# Side-chain swaps in an antibody Fv directed at a DUF1876 domain protein

The starting design was an antibody Fv modelled against a DUF1876 domain-containing protein from Pseudonocardiaceae. All structures and binding outcomes here were computed, not measured, and may be mistaken.

Target sequence: MRLHIDDTAGTVLATATLTDENDESLSASGQFRPADTTTSGSRYELAAARALQRLSDALIIAADRSA

Starting design: VH: QVQLVQSGAEVKKPGSSVKVSCKASGGTLRYLYISWVRQAPGQGLEWMGWISPKLGDTNYAQKFQGRVIITADESSNTAYMELNSLKSEDTAVYYCAKLYGIYYYDSSSDYADDLDIWGQGTMVTVSS VL: DIVLTQTPLSLPVSLGDQASISCRSSQSLSKDYPPYLLHWYLQKPGQSPKLLIYKESNRASGVPDRFSGSGSGTDFTLKISRVEAEDLGVYFCSQTFGDDPVTFGAGTKLELK

A model of the two together, with the target as the first chain:
């Protein structure tokens, strides 16, 4: 699994990518936006957390379809 | 396969509100991002916003910010869109949909079966 | 917001013709990070929109191979190699990514001459 973070113009974008042994991948993204409320976590942590949670949800959806 | 079934047509007066429901069957809404998209008669498609039922977060298009409220009830497997302060230009068909490419995308076709799910649409007529 | 400009807005054809529909974005939909994804829909009268092409060139399930999508950057094209009666309707391009607003082109009506 790979996590990429880009910080451009006050927007932090994280992309989480899961790649299988055949080089096929699934990606999900998460952002920290200027409008987000301050939390105890960093901007990067919030964007990354959103991306990882969405990737996990996408895998659950995919597992339900293959059943 | 998940199907989205919407509530029936509504006729409203200017200044009132409408709340349209979108019930999922054949699967759970929990992990989906449910969008609302409208189409005025003879016009194009206009995205209004989405909700994640699991996370409870919403994202609204700027045009509708402050007038639209999108909610979900996991126990009834239903999403809702409420539009307030209706005007005649709000006359449209309102769709709920799971749209491909919101937060998720793939490099292969292995995950690409039935990428979009659309409700049948709900006509809302606002007559002055 | 990304503006998608479709041309033409109306495309009269005869059955068996090749049809070509253009979608131009107000900014590049880069293949690099972050990717903005470009899709095509067909809406037949009285029906919900139906996804035809996703991620520029991938046909959705059940879509005939006479439909093809191509393009990159700001310029995208949907082609129909031989128009059949069931292909008539309004075609929309759309783009999706993350928290960004979803946007649609104004539509192209494919209709008989």
């Amino acid at each position: 699994m790979r996590l990429h973070i880009d910080d451009t113009a006050g927007t932090v974008l994280a992309t989480a990518t899961l790649t299988d042994e055949n080089d096929e991948s699934l990606s999900a993204s998460g952002q920290f936006r200027p409008a987000d409320t301050t939390t105890s976590g960093s901007r990067y942590e919030l964007a990354a957390a959103r991306a990882l949670q969405r990737l996990s949800d996408a895998l659950i959806i995919a597992a339900d379809r293959s059943a | 396969q998940v199907q989205l079934v919407q509530s029936g047509a509504e006729v409203k007066k200017p200044g009132s509100s409408v709340k349209v429901s979108c019930k999922a069957s054949g699967g759970t809404l929990r992990y989906l991002y449910i969008s609302w998209v409208r189409q005025a008669p003879g016009q194009g498609l206009e995205w209004m916003g989405w909700i994640s039922p699991k996370l409870g977060d919403t994202n609204y298009a700027q045009k509708f910010q402050g007038r639209v409220i999108i909610t979900a009830d996991e126990s009834s497997n239903t999403a809702y869109m409420e539009l307030n302060s209706l005007k005649s230009e709000d006359t449209a068909v309102y769709y709920c949909a799971k749209l491909y490419g919101i937060y998720y995308y793939d490099s292969s076709s292995d995950y690409a079966d039935d990428l979009d799910i659309w409700g049948q649409g709900t006509m809302v007529t606002v007559s002055s | 917001d990304i503006v998608l400009t479709q041309t033409p807005l109306s495309l009269p054809v005869s059955l068996g013709d090749q049809a070509s529909i253009s979608c131009r974005s107000s900014q590049s939909l880069s293949k690099d990070y972050p990717p903005y994804l470009l899709h095509w829909y067909l809406q037949k009268p009285g029906q919900s929109p139906k996804l035809l092409i996703y991620k520029e060139s991938n046909r959705a399930s059940g879509v005939p191979d006479r439909f093809s999508g191509s393009g990159s950057g700001t310029d995208f094209t949907l082609k129909i190699s031989r128009v059949e009666a069931e292909d008539l309707g309004v075609y929309f391009c759309s783009q999706t990514f993350g928290d960004d607003p979803v946007t649609f082109g104004a539509g192209t009506k494919l209709e008989l001459k």

Numbering is sequential along each chain. Binder residues are marked VH or VL, and unmarked residues are the target's.

CDR-H3 lay along a target strand, with VH Y103 and VH Y105 making backbone hydrogen bonds to S29 and S27. On the target helix, VH Y31 rested against D57, I60 and I61, and VH K54 formed a salt bridge with D57. VL Y33 met H4, L13 and T15, while VL D99 paired with R33. Each mutant was compared with the best design so far, called the parent.

## 1. VH Y104->R/Y105->N/D106->T and VL Y33->S

This mutant was predicted to bind worse and could not be placed reliably on the target. In the parent, VH Y104 had packed against A28, R54 and A58, VH Y105 against S27, and VL Y33 against H4 and T15. VH D106 had only grazed the strand. Losing the aromatic rings probably cost packing, although no single swap could be blamed.

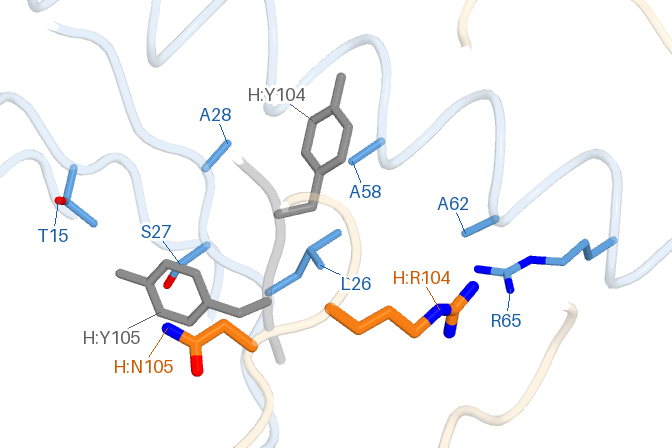
VH Y104->R/Y105->N is laid onto the parent's pose near target S27, A28 and A58, with old side chains gray, new ones orange and target residues blue. Throughout, dashed lines are the polar contacts of just the one model drawn; a bond that most other predictions lack is treated as absent in the text.

## 2. VH Y103->E/S107->G and VL D99->Y

The mutant came out behind in the prediction, with no dependable pose. The swaps removed the VH Y103 ring from target R54, the VH S107 hydroxyl from S25 and the VL D99 charge from R33. Any of these losses may have mattered.

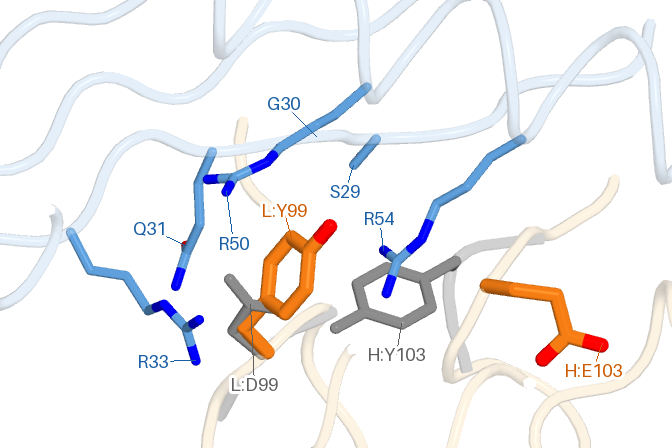
VL D99->Y and VH Y103->E are shown with target S29, Q31, R33 and R54.

## 3. VH K54->R

With this CDR-H2 swap the modelled interface improved, and the mutant became the parent. Arginine kept the salt bridge to target D57, whose carboxylate may suit its broad guanidinium group. Elsewhere, VL D99 gained a salt bridge to target R54, while some contacts lapsed, including that of VH D113 with R65. The benefit therefore need not have been local.

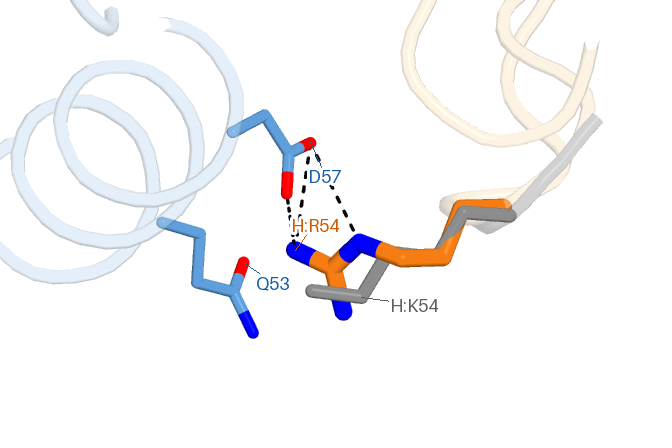
VH K54->R is shown beside target Q53 and D57.

## 4. VL D99->N

The model judged this mutant less likely to bind and left its pose uncertain. The CDR-L3 aspartate had bridged target R33 and R54. Asparagine is similar in size but neutral, which suggested that the charge itself mattered.

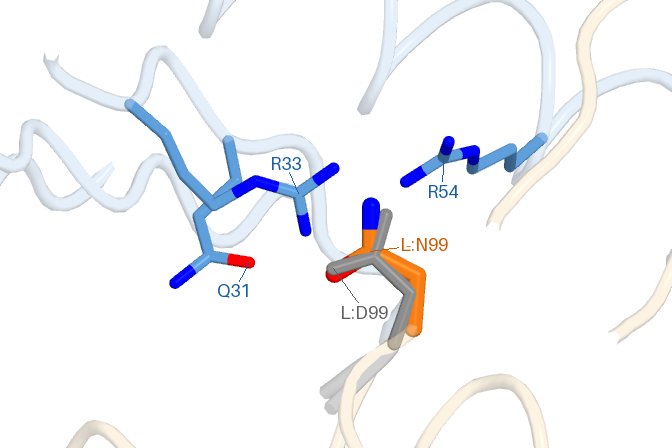
VL D99->N is shown with target Q31, R33 and R54.

## 5. VH Y31->W/S52->Y/L55->I/Y103->F

These swaps scored above the parent and were all carried forward. VH W31 offered a larger ring to target D57, I60 and I61. VH Y52 packed against and hydrogen-bonded to target D57, where serine had made no lasting contact. VH I55 stayed on Q53, and VH F103 stayed on target R54, though without the backbone bond to S29. VH D57 also gained a salt bridge to R33. Fuller coverage of the helix was a plausible cause, but the credit belonged to the set.

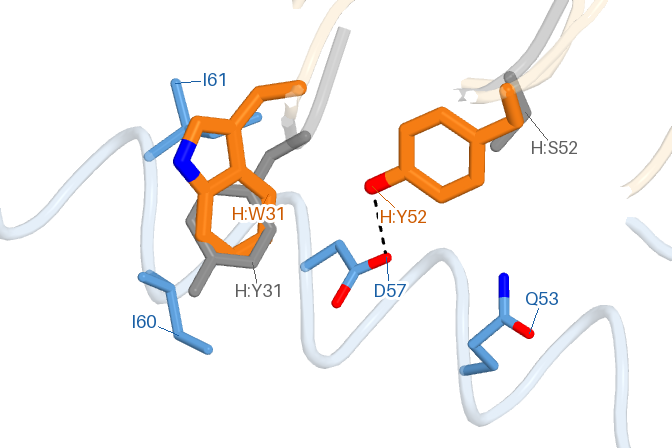
VH Y31->W/S52->Y is shown against target Q53, D57, I60 and I61.

## 6. VH I102->P

Proline at this CDR-H3 position was predicted to bind worse. It packed against target R54, whereas isoleucine had had no stable partner, but the pose shifted and VH D57, VH T58 and VH N59 all lost hold of R33. In this parent, the new contacts apparently did not repay that loss.

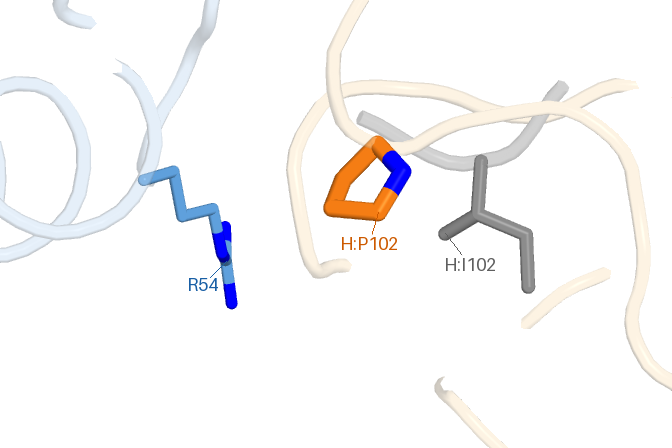
VH I102->P is shown next to target R54.

## 7. VH R54->Y

The mutant fell far behind in the prediction and had no trustworthy pose. Lysine and arginine had both formed a salt bridge with target D57, which tyrosine cannot do. The position therefore seemed to need a positive charge.

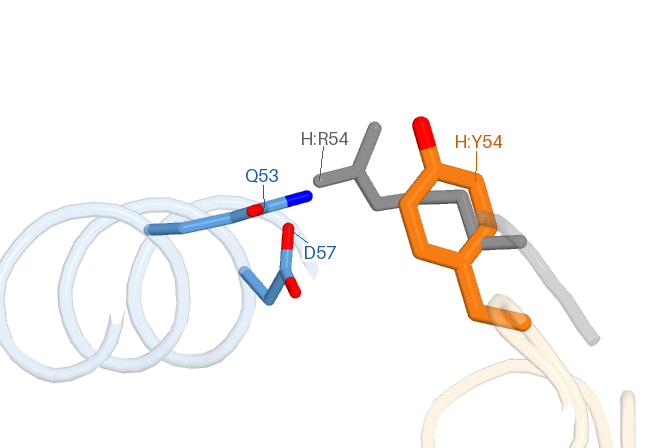
VH R54->Y is shown with target Q53 and D57.

## 8. VL P35->F

This CDR-L1 mutant was more likely to bind, by the model, and replaced the parent. Proline had made no persistent contact, whereas phenylalanine packed on T15, which VL Y33 relinquished along with S27. VH Y104 also gained a hydrogen bond to the backbone of target R54. A flat ring probably suited the short side chains on this face of the sheet.

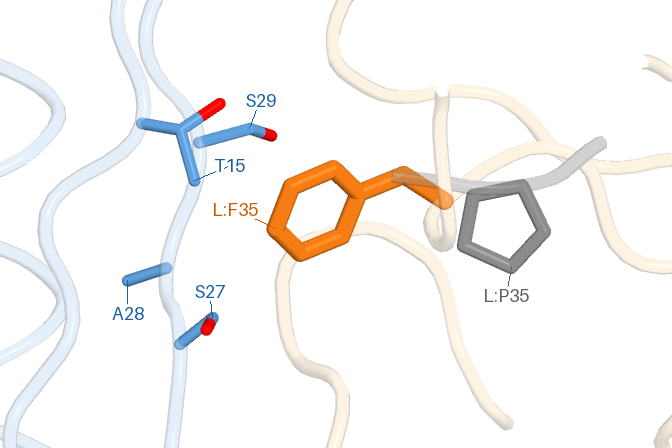
VL P35->F is shown against target T15, S27, A28 and S29.

## 9. VH W31->N/Y100->P and VL Y33->N/D100->R

Predicted binding was far worse, and no convincing pose emerged. The swaps stripped VH W31 from target D57, I60 and I61, took VL Y33 off D6 and L13, and reversed the charge of VL D100, a hydrogen-bond partner of Q31. VH Y100 had no regular contact, but proline could have distorted its loop. These effects could not be separated.

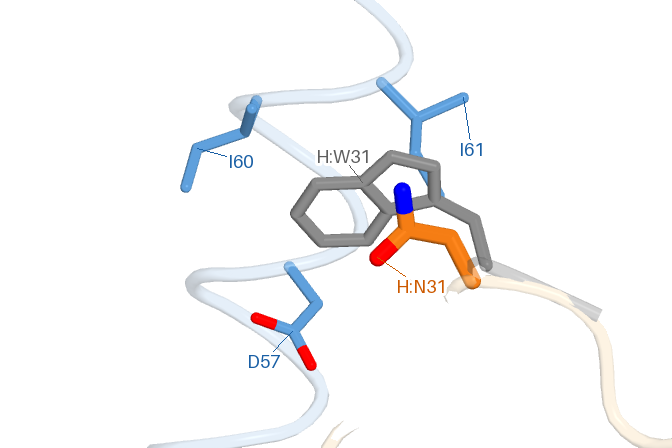
VH W31->N is laid onto the parent's pose beside target D57, I60 and I61.

## 10. VH F103->L/Y105->F/S108->R/D113->S

The modelled interface deteriorated. VH L103 and VH F105 retained the parent's backbone bonds to S29 and S27, as expected of bonds that need no particular side chain, and VH 113 remained peripheral. VH R108 touched E24 but lost the serine's hydrogen bond and formed no salt bridge. VH Y104 also let go of target R54, which may have outweighed gains elsewhere.

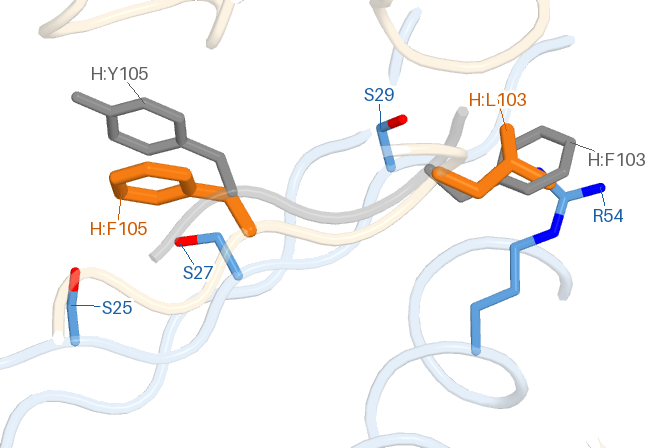
VH F103->L/Y105->F is shown with target S25, S27, S29 and R54.

## 11. VL D100->S

The serine mutant scored below the parent, although it still hydrogen-bonded to Q31. The losses lay in CDR-H3, where VH F103 lost its backbone bond to S29 and VH Y104 lost contacts with A28 and the R54 backbone. The local contact did not explain the result.

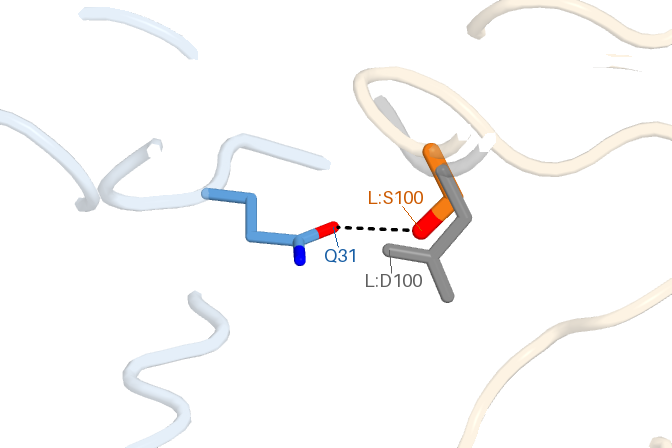
VL D100->S is shown beside target Q31.

## 12. VH I102->P/A112->P and VL L38->F

This combination came out ahead in the prediction and was kept. VH 102 only brushed S29 before and after, and the other positions had no consistent target contact. However, VH W50 and VH T58 gained contacts with R33, and VH I55 with Q53. The swaps may have acted through loop shape. Since VH I102->P alone had scored below an earlier parent, its effect probably depended on context.

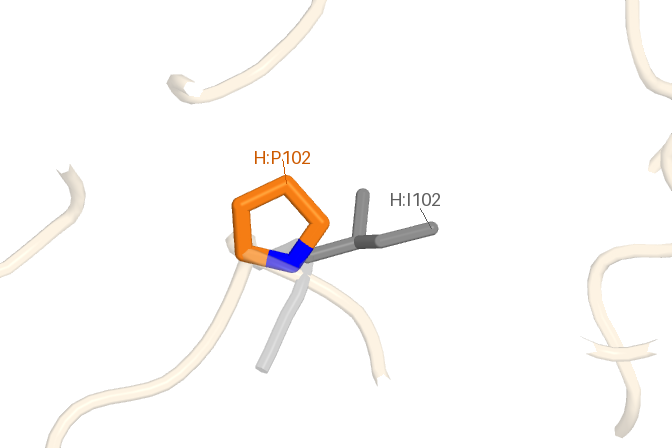
VH I102->P is shown with no target residue close enough to be drawn.

## 13. VH S108->N

Predicted binding was essentially unchanged, and the parent was retained. Serine had only skimmed E24, asparagine made no lasting contact, and VH S107 lost its hydrogen bond to E24. This edge of the interface appeared tolerant of a small polar swap.

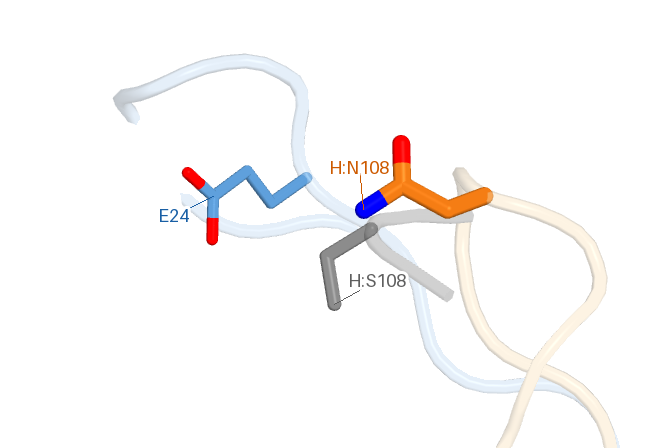
VH S108->N is shown near target E24.

## 14. VH F103->E

Glutamate made binding less likely, by the model. Phenylalanine had packed on target R54 and held the backbone bond to S29, while glutamate scarcely reached either and formed no salt bridge. VH Y104 also stopped packing on target R54. That arginine seemed to serve here as a packing surface more than as a charge partner.

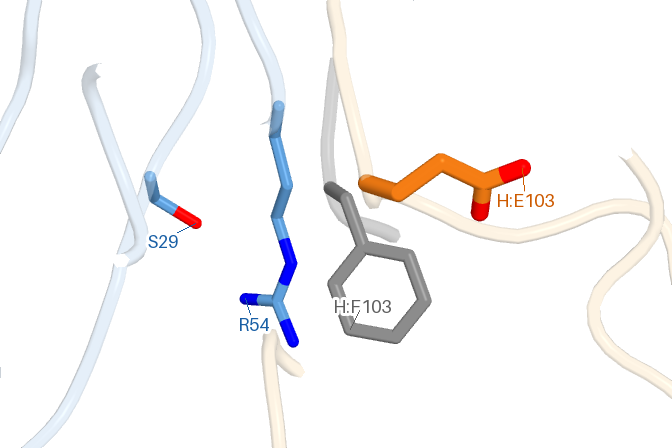
VH F103->E is shown with target S29 and R54.

## 15. VL S30->L/E56->V/D100->S

The mutant was predicted to bind worse. VL positions 30 and 56 stayed clear of the target, while VL S100 lost the aspartate's hydrogen bond to Q31. VL F35 also slipped off T15 and S27. The result agreed with the earlier VL D100->S mutant, although the other swaps may have contributed.

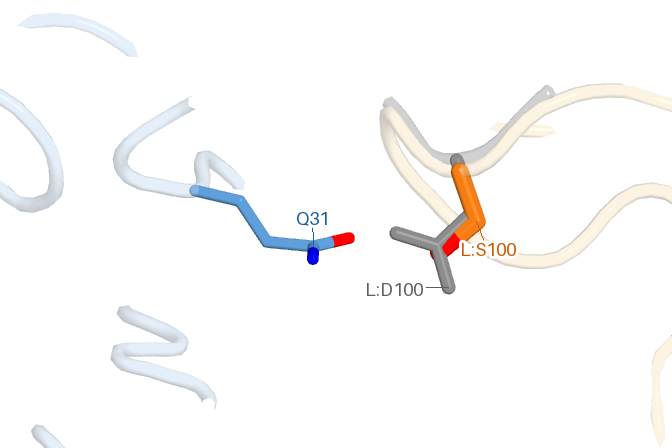
VL D100->S is shown near target Q31.

## The best design and what the predictions favored

The best design was mutant 12, which carried VH Y31->W/S52->Y/K54->R/L55->I/I102->P/Y103->F/A112->P and VL P35->F/L38->F. It was predicted to bind far better than the start, with moderate confidence in the modelled interface.

Final design: VH: QVQLVQSGAEVKKPGSSVKVSCKASGGTLRWLYISWVRQAPGQGLEWMGWIYPRIGDTNYAQKFQGRVIITADESSNTAYMELNSLKSEDTAVYYCAKLYGPFYYDSSSDYPDDLDIWGQGTMVTVSS VL: DIVLTQTPLSLPVSLGDQASISCRSSQSLSKDYPFYLFHWYLQKPGQSPKLLIYKESNRASGVPDRFSGSGSGTDFTLKISRVEAEDLGVYFCSQTFGDDPVTFGAGTKLELK

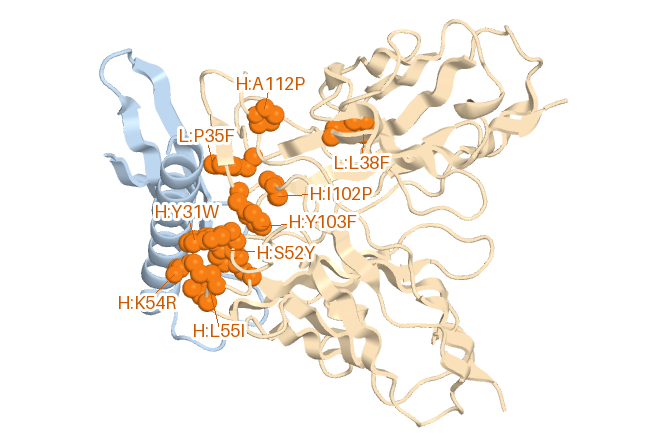
The final complex is shown with the target pale blue, the binder pale orange and side chains that differ from the start as orange spheres.

The predictions favored a binder that paired CDR-H3 with the target's S25–S29 strand while covering the adjoining helix. The clearest preferences were a positive side chain, preferably arginine, at VH 54 facing target D57, and an acid at VL 99 facing target R33 and R54. Phenylalanine suited VL 35 over T15 and VH 103 against target R54, and aspartate outdid serine at VL 100 near Q31. Aromatics at VH 31, VH 52 and VH 104 also covered the helix, though their support came from combined swaps.

The changes to avoid, by the model, were neutralizing either key charge, placing an acid at VH 103, and exchanging several interface rings for polar side chains. Proline at VH 102 was favored only in combination, in a design that kept CDR-H2 in contact with target R33.